Sequence changes in a nanobody designed against a GCN5 acetyltransferase

The target was the N-acetyltransferase GCN5 from Micromonosporaceae.

Target sequence: MTFEIRPAGPADGRAIAEVHRETWAATYTRWIPDVVAAYDVDRSAENWANEAAADSGHLMVAESDGTVLGFACSGPARGDDVDGAGEVYAIYVRPDRHGGGIGRALMADALGWMAGLGQPECILWVVEQSTRSRAFYESVGFRLDEGPGATEPWRGIMTVRYRRPLTKS

Starting nanobody: EVQLVESGGGLVQPGGSLRLSCAASGFIIRYYDMSWVRQAPGKGLEWVSYIEAFIFFDNYADSVKGRFTISRDNSKNTLYLQMNSLRAEDTASYYCARGGRGNLWPGVWGQGTLVTVSS

The predicted pose of the binder on its target:
Amino acid sequence: MTFEIRPAGPADGRAIAEVHRETWAATYTRWIPDVVAAYDVDRSAENWANEAAADSGHLMVAESDGTVLGFACSGPARGDDVDGAGEVYAIYVRPDRHGGGIGRALMADALGWMAGLGQPECILWVVEQSTRSRAFYESVGFRLDEGPGATEPWRGIMTVRYRRPLTKS
Amino acid sequence: EVQLVESGGGLVQPGGSLRLSCAASGFIIRYYDMSWVRQAPGKGLEWVSYIEAFIFFDNYADSVKGRFTISRDNSKNTLYLQMNSLRAEDTASYYCARGGRGNLWPGVWGQGTLVTVSS
């Protein structure tokens, strides 16, 4: 199967929201079922379209034959202890398309974009108990951040921060 | 420097409406969870509403559900609270905050805007 990584446009808002909802349901239902059930696809489609129209971040989709298979959203790192870093805010691939390299390609694109901006490192946050997600991030070069401020509760579950240095191309 | 500046408060009759605004500077609002918190005269802080970045989930205190709506305009870097069907018990100073998902008080606050609901 072939796919292309391209910038999202406003017309992608619905497709992104559907991928987001589907992957959220697959990933988080066991921990936050009420939040997953409350996911509003119509509102999220509008918000993702607005994010695609903005010019201050990086929103990319993986597409094959007109179908969005995954997406990633990146920008400046949030937090005072990571100034100058980049952050992957979201990276999701349709559950039935895992293992085909889409996640790795989306991550490689995001990291290349941040390195092109001269950012020295990339961070992300992940649910501590999500062993699949943590294994994926470790496989693409992230390491657990063990510093102060690198854990945070999120909706009653703990999240942990991962860090990865960026090598200039 | 990070700043939040609320506006739109005032005197309104019961059953009326107000729209509060919160202009953010020094950071990009769309990347952060944002909240509204209020303090009635002589009372403690009460969480009112929050909106999450990226999953765009919003939630409300039971006391305001169905009457208040949180929203943001990322192009203006501004958070809003639309308040309808106002009651005397909604009288409070209203604060915009970065973070503050009900369980965690935020570290970044505005100075607040006073809403008085009175005949």
């Amino acid at each position: 199967m072939t796919f292309e990584i391209r910038p999202a446009g406003p017309a992608d808002g619905r497709a992104i929201a559907e991928v987001h909802r589907e992957t959220w349901a697959a990933t988080y239902t066991r921990w936050i079922p009420d939040v997953v059930a409350a996911y509003d696809v119509d509102r999220s489609a509008e918000n993702w379209a607005n994010e695609a129209a903005a010019d201050s971040g990086h929103l990319m989709v993986a597409e094959s034959d007109g179908t969005v298979l995954g997406f990633a959203c990146s920008g400046p790192a949030r937090g005072d202890d990571v100034d100058g870093a980049g952050e992957v805010y979201a990276i999701y691939v349709r559950p039935d398309r895992h293992g085909g390299g889409i996640g790795r390609a989306l991550m490689a694109d995001a990291l290349g974009w941040m390195a092109g901006l001269g950012q020295p490192e990339c961070i992300l946050w992940v649910v501590e108990q999500s062993t699949r997600s943590r294994a994926f991030y470790e496989s693409v070069g992230f390491r657990l951040d063990e510093g102060p401020g690198a854990t945070e509760p999120w909706r009653g579950i703990m999240t942990v921060r991962y860090r990865r240095p960026l090598t200039k191309s | 420097e990070v700043q939040l500046v609320e506006s739109g408060g005032g005197l309104v009759q019961p059953g009326g409406s107000l729209r509060l605004s919160c202009a953010a500077s020094g950071f990009i609002i769309r990347y952060y969870d944002m909240s509204w918190v209020r303090q009635a005269p002589g009372k403690g802080l009460e969480w009112v509403s929050y909106i999450e970045a990226f999953i765009f989930f919003d939630n409300y205190a039971d006391s305001v559900k169905g009457r208040f709506t949180i929203s943001r305009d990322n192009s203006k870097n501004t958070l809003y609270l639309q308040m309808n069907s106002l009651r005397a018990e909604d009288t409070a100073s209203y604060y915009c905050a970065r973070g503050g998902r009900g369980n965690l008080w935020p570290g970044v606050w505005g100075q607040g805007t006073l809403v008085t609901v009175s005949s």

All structures and effects on binding were computed from modelled interfaces, not measured.

The first mutant changed the binder's Asp33 to Asn in CDR1 (numbering runs sequentially along each chain). Predicted affinity rose, and this became the template for further changes. Neither side chain made steady contact with the target. The binder's Tyr31 shifted its packing from target Pro76 to Glu51, and its Phe56 from target Trp48 to Arg43. Removing a negative charge may have helped indirectly, but the contacts gave no clear explanation.

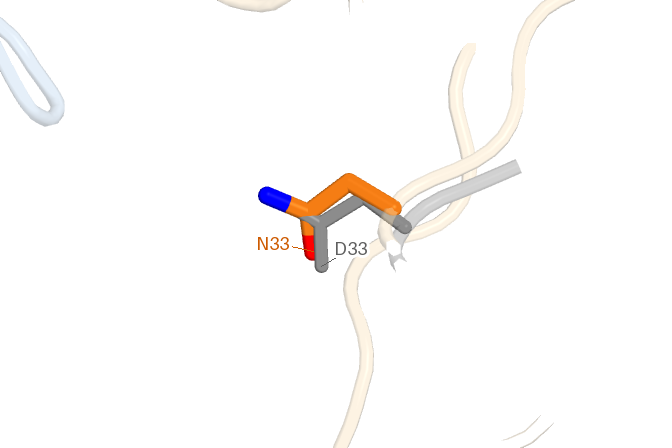
Asp33 to Asn, with the old side chain gray and the new one orange; target residues, blue in these close-ups, are too distant to appear here. Here and below, any dashes link polar atoms that lie close in one sampled model; some don't hold up in repeat predictions, and the text doesn't count them.

Following Arg30 to Asn in CDR1 and Phe57 to Ile in CDR2, predicted binding was about the same, so the template stayed. Asn30 hydrogen-bonded to target Glu51, giving up the arginine's salt bridge there and its hydrogen bond to Ser56. Ile57 kept the packing against target Ala38 but exchanged Arg155 for Val35. Elsewhere, the binder's Tyr31 gained hydrogen bonds while its Arg98 lost a salt bridge to target Asp80, so gains and losses may have cancelled.

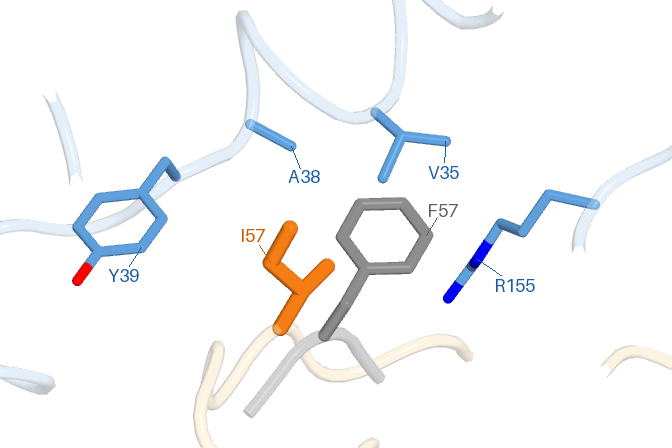
Phe57 to Ile, with target Val35, Ala38, Tyr39 and Arg155.

A mutant with Ile28 to Phe in CDR1 and Phe56 to Trp in CDR2 was expected to bind more weakly than the template, and was dropped. Ile28 had only grazed the target, and Phe28 found no lasting contact. Trp56 kept target Asn47 and reached Trp48, but lost Arg43. The binder's Tyr31 also left target Glu51, and the Arg98 salt bridge broke. Either replacement could have been responsible.

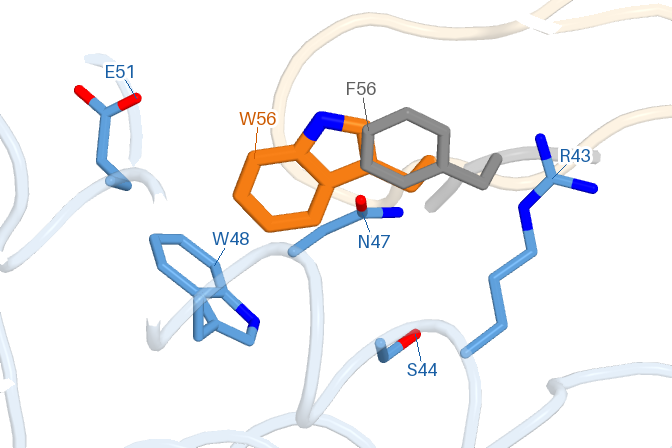
Phe56 to Trp, with target Arg43, Ser44, Asn47, Trp48 and Glu51.

Once Arg98 to Lys was introduced in CDR3, the nanobody became a far weaker predicted binder, and the arginine was retained. It had formed a salt bridge with target Asp80, whereas the mutant could not be placed reliably on the target. Lysine keeps the charge, so arginine's reach or shape may have mattered. The salt bridge alone was an incomplete explanation, since an earlier mutant had lost it without penalty.

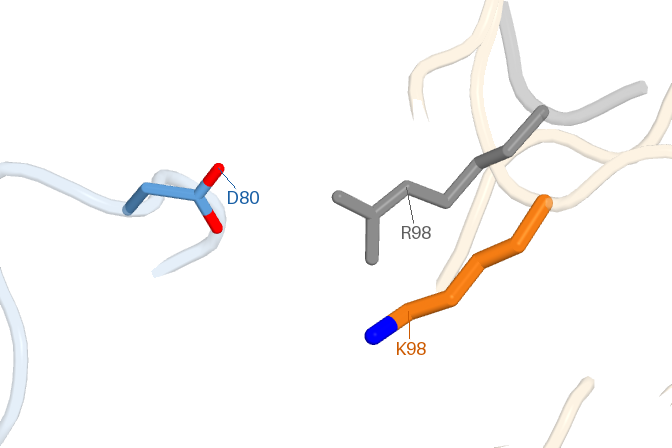
Arg98 to Lys, with target Asp80.

With the template as the baseline, Glu52 to Met in CDR2 sharply lowered predicted affinity and was discarded. The glutamate had hydrogen-bonded to target Trp154 and formed a salt bridge with Arg155. Methionine merely rested against Trp154. This target loop edge probably needed a charged, hydrogen-bonding partner, which a nonpolar chain could not supply.

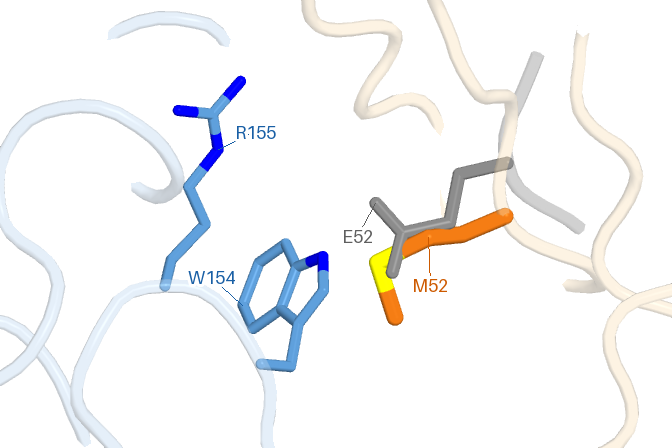
Glu52 to Met, with target Trp154 and Arg155.

The next mutant combined Arg30 to Tyr with Phe56 to Tyr. The predicted outcome was a steep decline, and the template stood. Arg30 had engaged target Glu51 and Ser56, and Phe56 had lain against target Arg43 and Asn47. With both tyrosines present, no trustworthy binding position emerged, leaving no way to tell which was at fault.

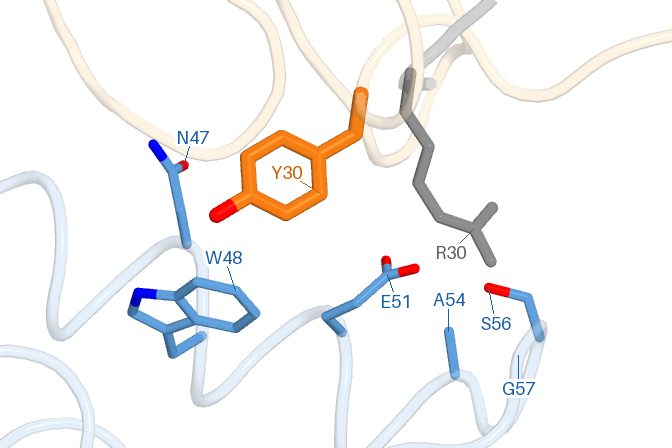
Arg30 to Tyr, with target Asn47, Trp48, Glu51, Ala54, Ser56 and Gly57.

When Phe54 to Met was put into CDR2, predicted affinity fell a long way, and the phenylalanine was kept. Its ring had packed against target Trp48 and Tyr89, while the mutant's placement was uncertain. A flat, rigid ring plausibly suited those aromatic neighbours better than a flexible chain.

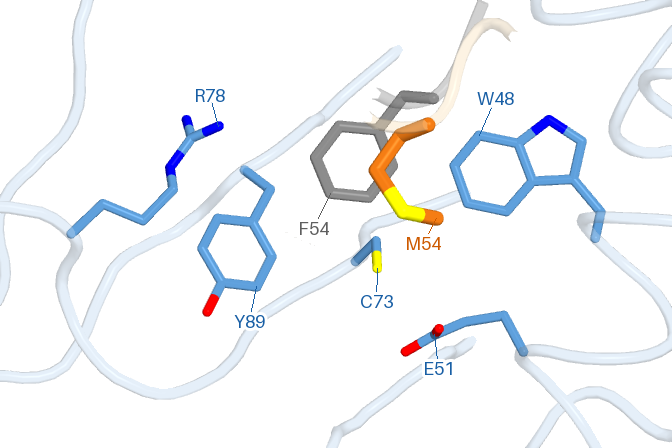
Phe54 to Met, laid onto the earlier design's pose, with target Trp48, Glu51, Cys73, Arg78 and Tyr89.

Following Phe56 to Trp together with Arg101 to His in CDR3, the complex showed improved predicted binding, and this mutant became the template. This time Trp56 held on to target Arg43 and Asn47 while spreading across Ser44 and Trp48 on the same helix. His101 gave up the arginine's salt bridge to target Glu152, but bonded to that residue through its backbone. It also packed against target Trp125, Glu152 and Thr159, and hydrogen-bonded to the threonine. Both rings broadened the contact, so neither could take sole credit.

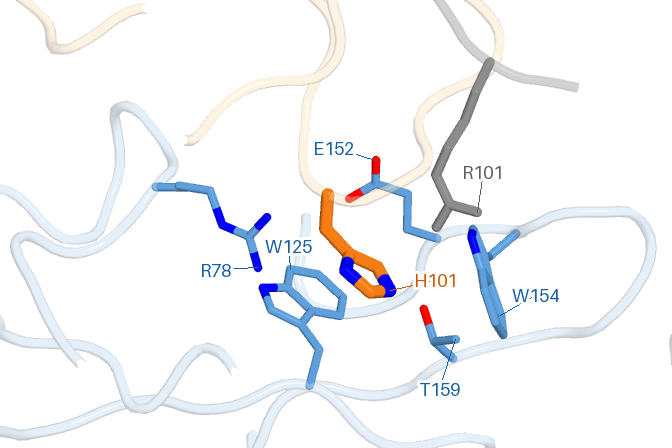
Arg101 to His, with the old binder laid onto the new pose and target Arg78, Trp125, Glu152, Trp154 and Thr159 drawn.

One would have expected the mutant carrying Phe57 to Ile and, in CDR3, Leu104 to Gly to bind more tightly than the template. Both replacements were carried forward. Ile57 retained target Ala38 and released Arg155, while Gly104 brushed target Glu152 and Pro153, where leucine had made no stable contact. The clearer gains lay nearby. The binder's Asn59 hydrogen-bonded to target Arg155, and its Asn103 formed a backbone hydrogen bond with target Pro153 and packed against Trp154. Trimming the side chains may have let these neighbours settle closer.

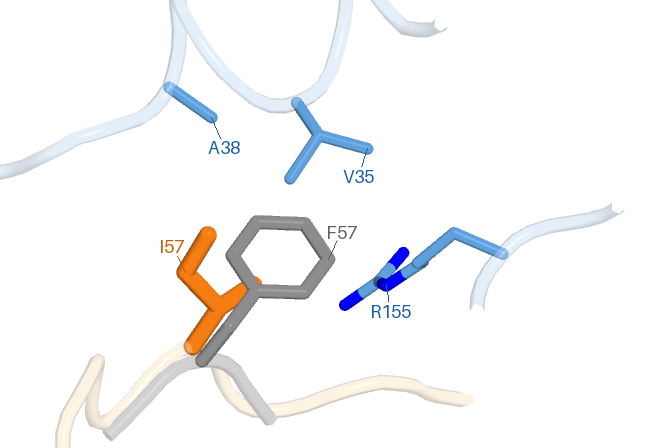
Phe57 to Ile, with target Val35, Ala38 and Arg155.

Once Gly100 to Arg was introduced in CDR3, the nanobody became a tighter predicted binder, and it took over as the template. Glycine had scarcely reached target Glu152. Arginine formed a salt bridge with it, hydrogen-bonded to the backbone of target Gly149, and lay along Arg78, Gly79 and Trp125. The binder's Gly104 also gained a backbone hydrogen bond to Glu152. Filling this space with a long, positive side chain apparently outweighed any repulsion from target Arg161 nearby.

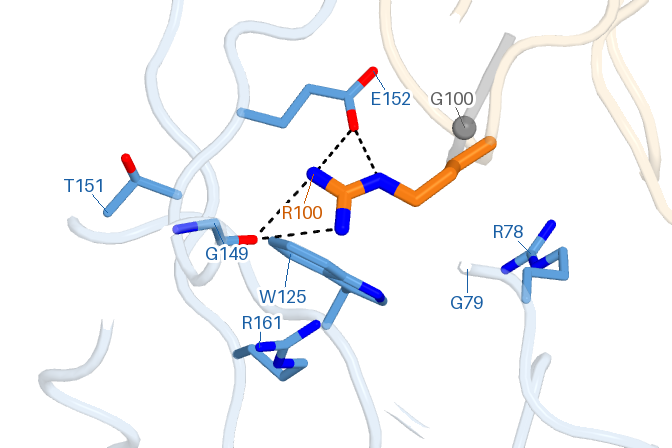
Gly100 to Arg, with target Arg78, Gly79, Trp125, Gly149, Thr151, Glu152 and Arg161.

Against that baseline, Trp56 to Met with His101 to Asn lowered predicted affinity, and neither was adopted. Met56 kept target Arg43 and Asn47 but no longer covered Ser44 or Trp48. Asn101 stayed against target Trp125 and Glu152, moving its hydrogen bond from Thr159 to Glu152. The binder's Arg100 also lost its packing on target Arg78 and Trp125. Reduced coverage at either site could have explained the decline.

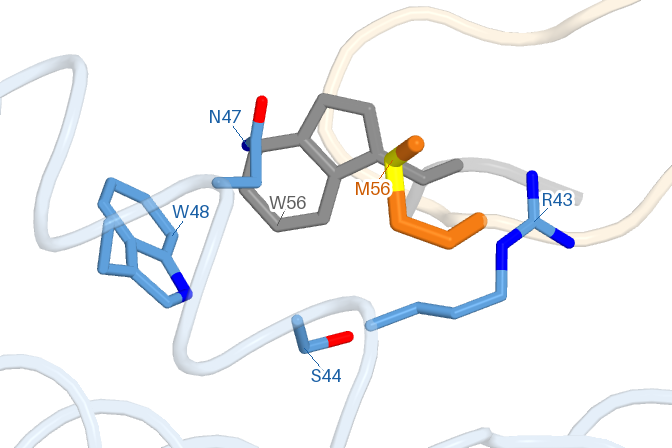
Trp56 to Met, with target Arg43, Ser44, Asn47 and Trp48.

Another mutant changed His101 to Ile. The predicted outcome was essentially no change, so histidine stayed. Isoleucine could not keep the hydrogen bond to target Thr159, but it packed against that residue and Arg78, as well as the existing partners Trp125 and Glu152. With other contacts shifting in both directions, extra packing seemed able to stand in for the polar bond.

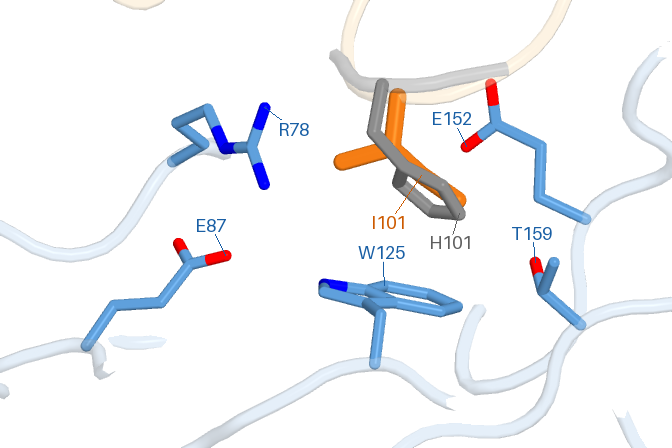
His101 to Ile, with target Arg78, Glu87, Trp125, Glu152 and Thr159.

When Tyr50 to Trp was put into CDR2, predicted affinity held about level, and the template was unchanged. Tyrosine had only skimmed target Arg155, and tryptophan made no consistent contact. The position seemed too peripheral for a bigger ring to matter.

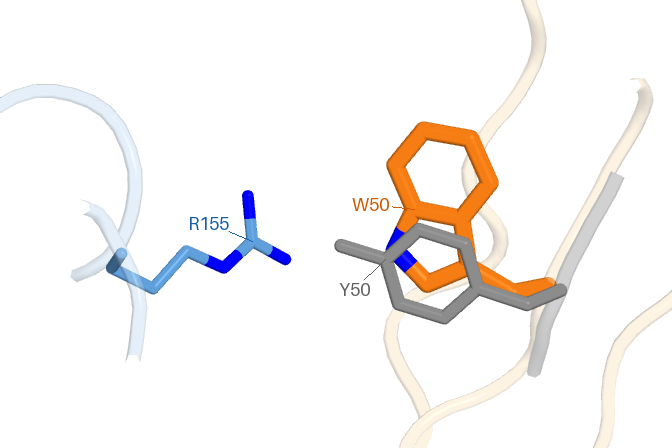
Tyr50 to Trp, with target Arg155.

Following Arg30 to Lys, the modelled complex bound about as well as before, and arginine remained. Lysine reproduced both the salt bridge to target Glu51 and the hydrogen bond to Ser56. Unlike at position 98, either positive side chain appeared to serve.

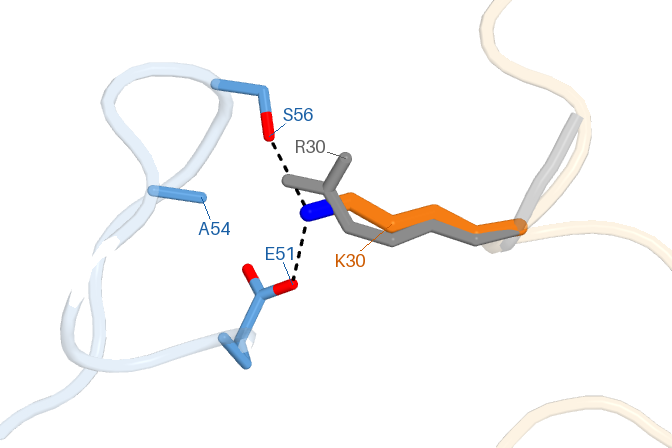
Arg30 to Lys, with target Glu51, Ala54 and Ser56.

The mutant with Phe54 to Ile and Arg100 to Tyr was expected to bind far more weakly than the template, and was set aside. Ile54 still touched target Trp48 and Tyr89, though without an aromatic face. Tyr100 stayed against target Arg78 and Gly79 and hydrogen-bonded to Asp80, but lost the arginine's links to Trp125, Gly149 and Glu152. Earlier single replacements had suggested that both positions mattered, so both may have contributed.

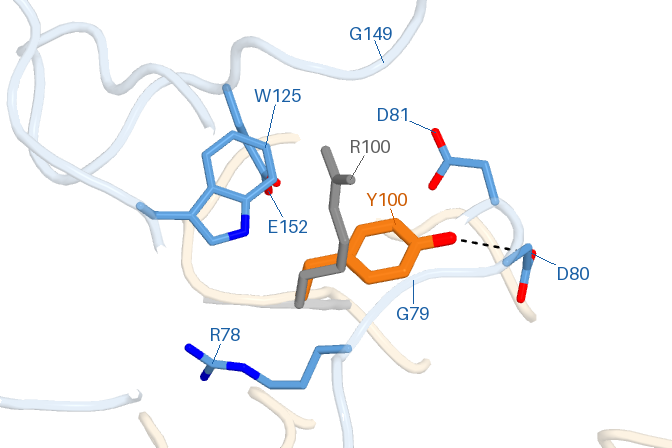
Arg100 to Tyr, with target Arg78, Gly79, Asp80, Asp81, Trp125, Gly149 and Glu152.

Once Trp56 to Thr and Gly104 to Glu were introduced, the nanobody became a weaker predicted binder, and the template was kept. Thr56 held target Arg43 and Ser44 and hydrogen-bonded to the backbone of Asp40, but no longer reached Asn47 or Trp48. Glu104 packed against target Pro153 and lost the glycine's backbone bond to Glu152. Less coverage of the helix, an acid placed near Glu152, or both may have been responsible.

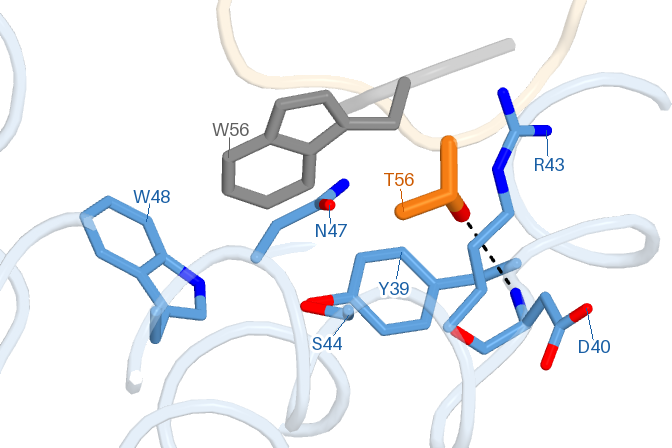
Trp56 to Thr, with target Tyr39, Asp40, Arg43, Ser44, Asn47 and Trp48.

The best design overall carried Asp33 to Asn, Phe56 to Trp, Phe57 to Ile, Gly100 to Arg, Arg101 to His and Leu104 to Gly. It was predicted to bind far better than the starting nanobody, with a confidently modelled interface.

Final nanobody: EVQLVESGGGLVQPGGSLRLSCAASGFIIRYYNMSWVRQAPGKGLEWVSYIEAFIWIDNYADSVKGRFTISRDNSKNTLYLQMNSLRAEDTASYYCARGRHGNGWPGVWGQGTLVTVSS

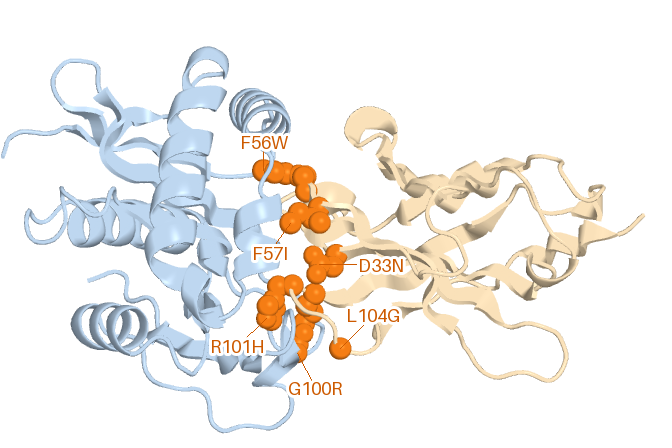
The whole final complex, with the target pale blue, the binder pale orange and the side chains that differ from the start shown as orange spheres.

For this target, the predictions favored a CDR2 with Phe54 against target Trp48 and Tyr89, and an acid at 52 facing target Trp154 and Arg155. In CDR3, they favored arginine at 98 near target Asp80 and at 100 reaching target Glu152. Neutral Asn was preferred to Asp at binder position 33. A broad Trp56 across the target helix, Ile57 beside target Ala38 and a minimal Gly104 also featured, though each arrived as part of a pair. Binder Tyr31 and Asp58 added contacts with target Glu51 and Arg43 respectively, but were never varied.

There was room for Arg or Lys at binder position 30, His or Ile at 101, and Tyr or Trp at 50. The predictions argued against removing the charge at 52, giving up the ring at 54 or putting lysine at 98. On the less certain evidence of paired replacements, they also discouraged smaller side chains at 56, tyrosine at 100 and an acid at 104.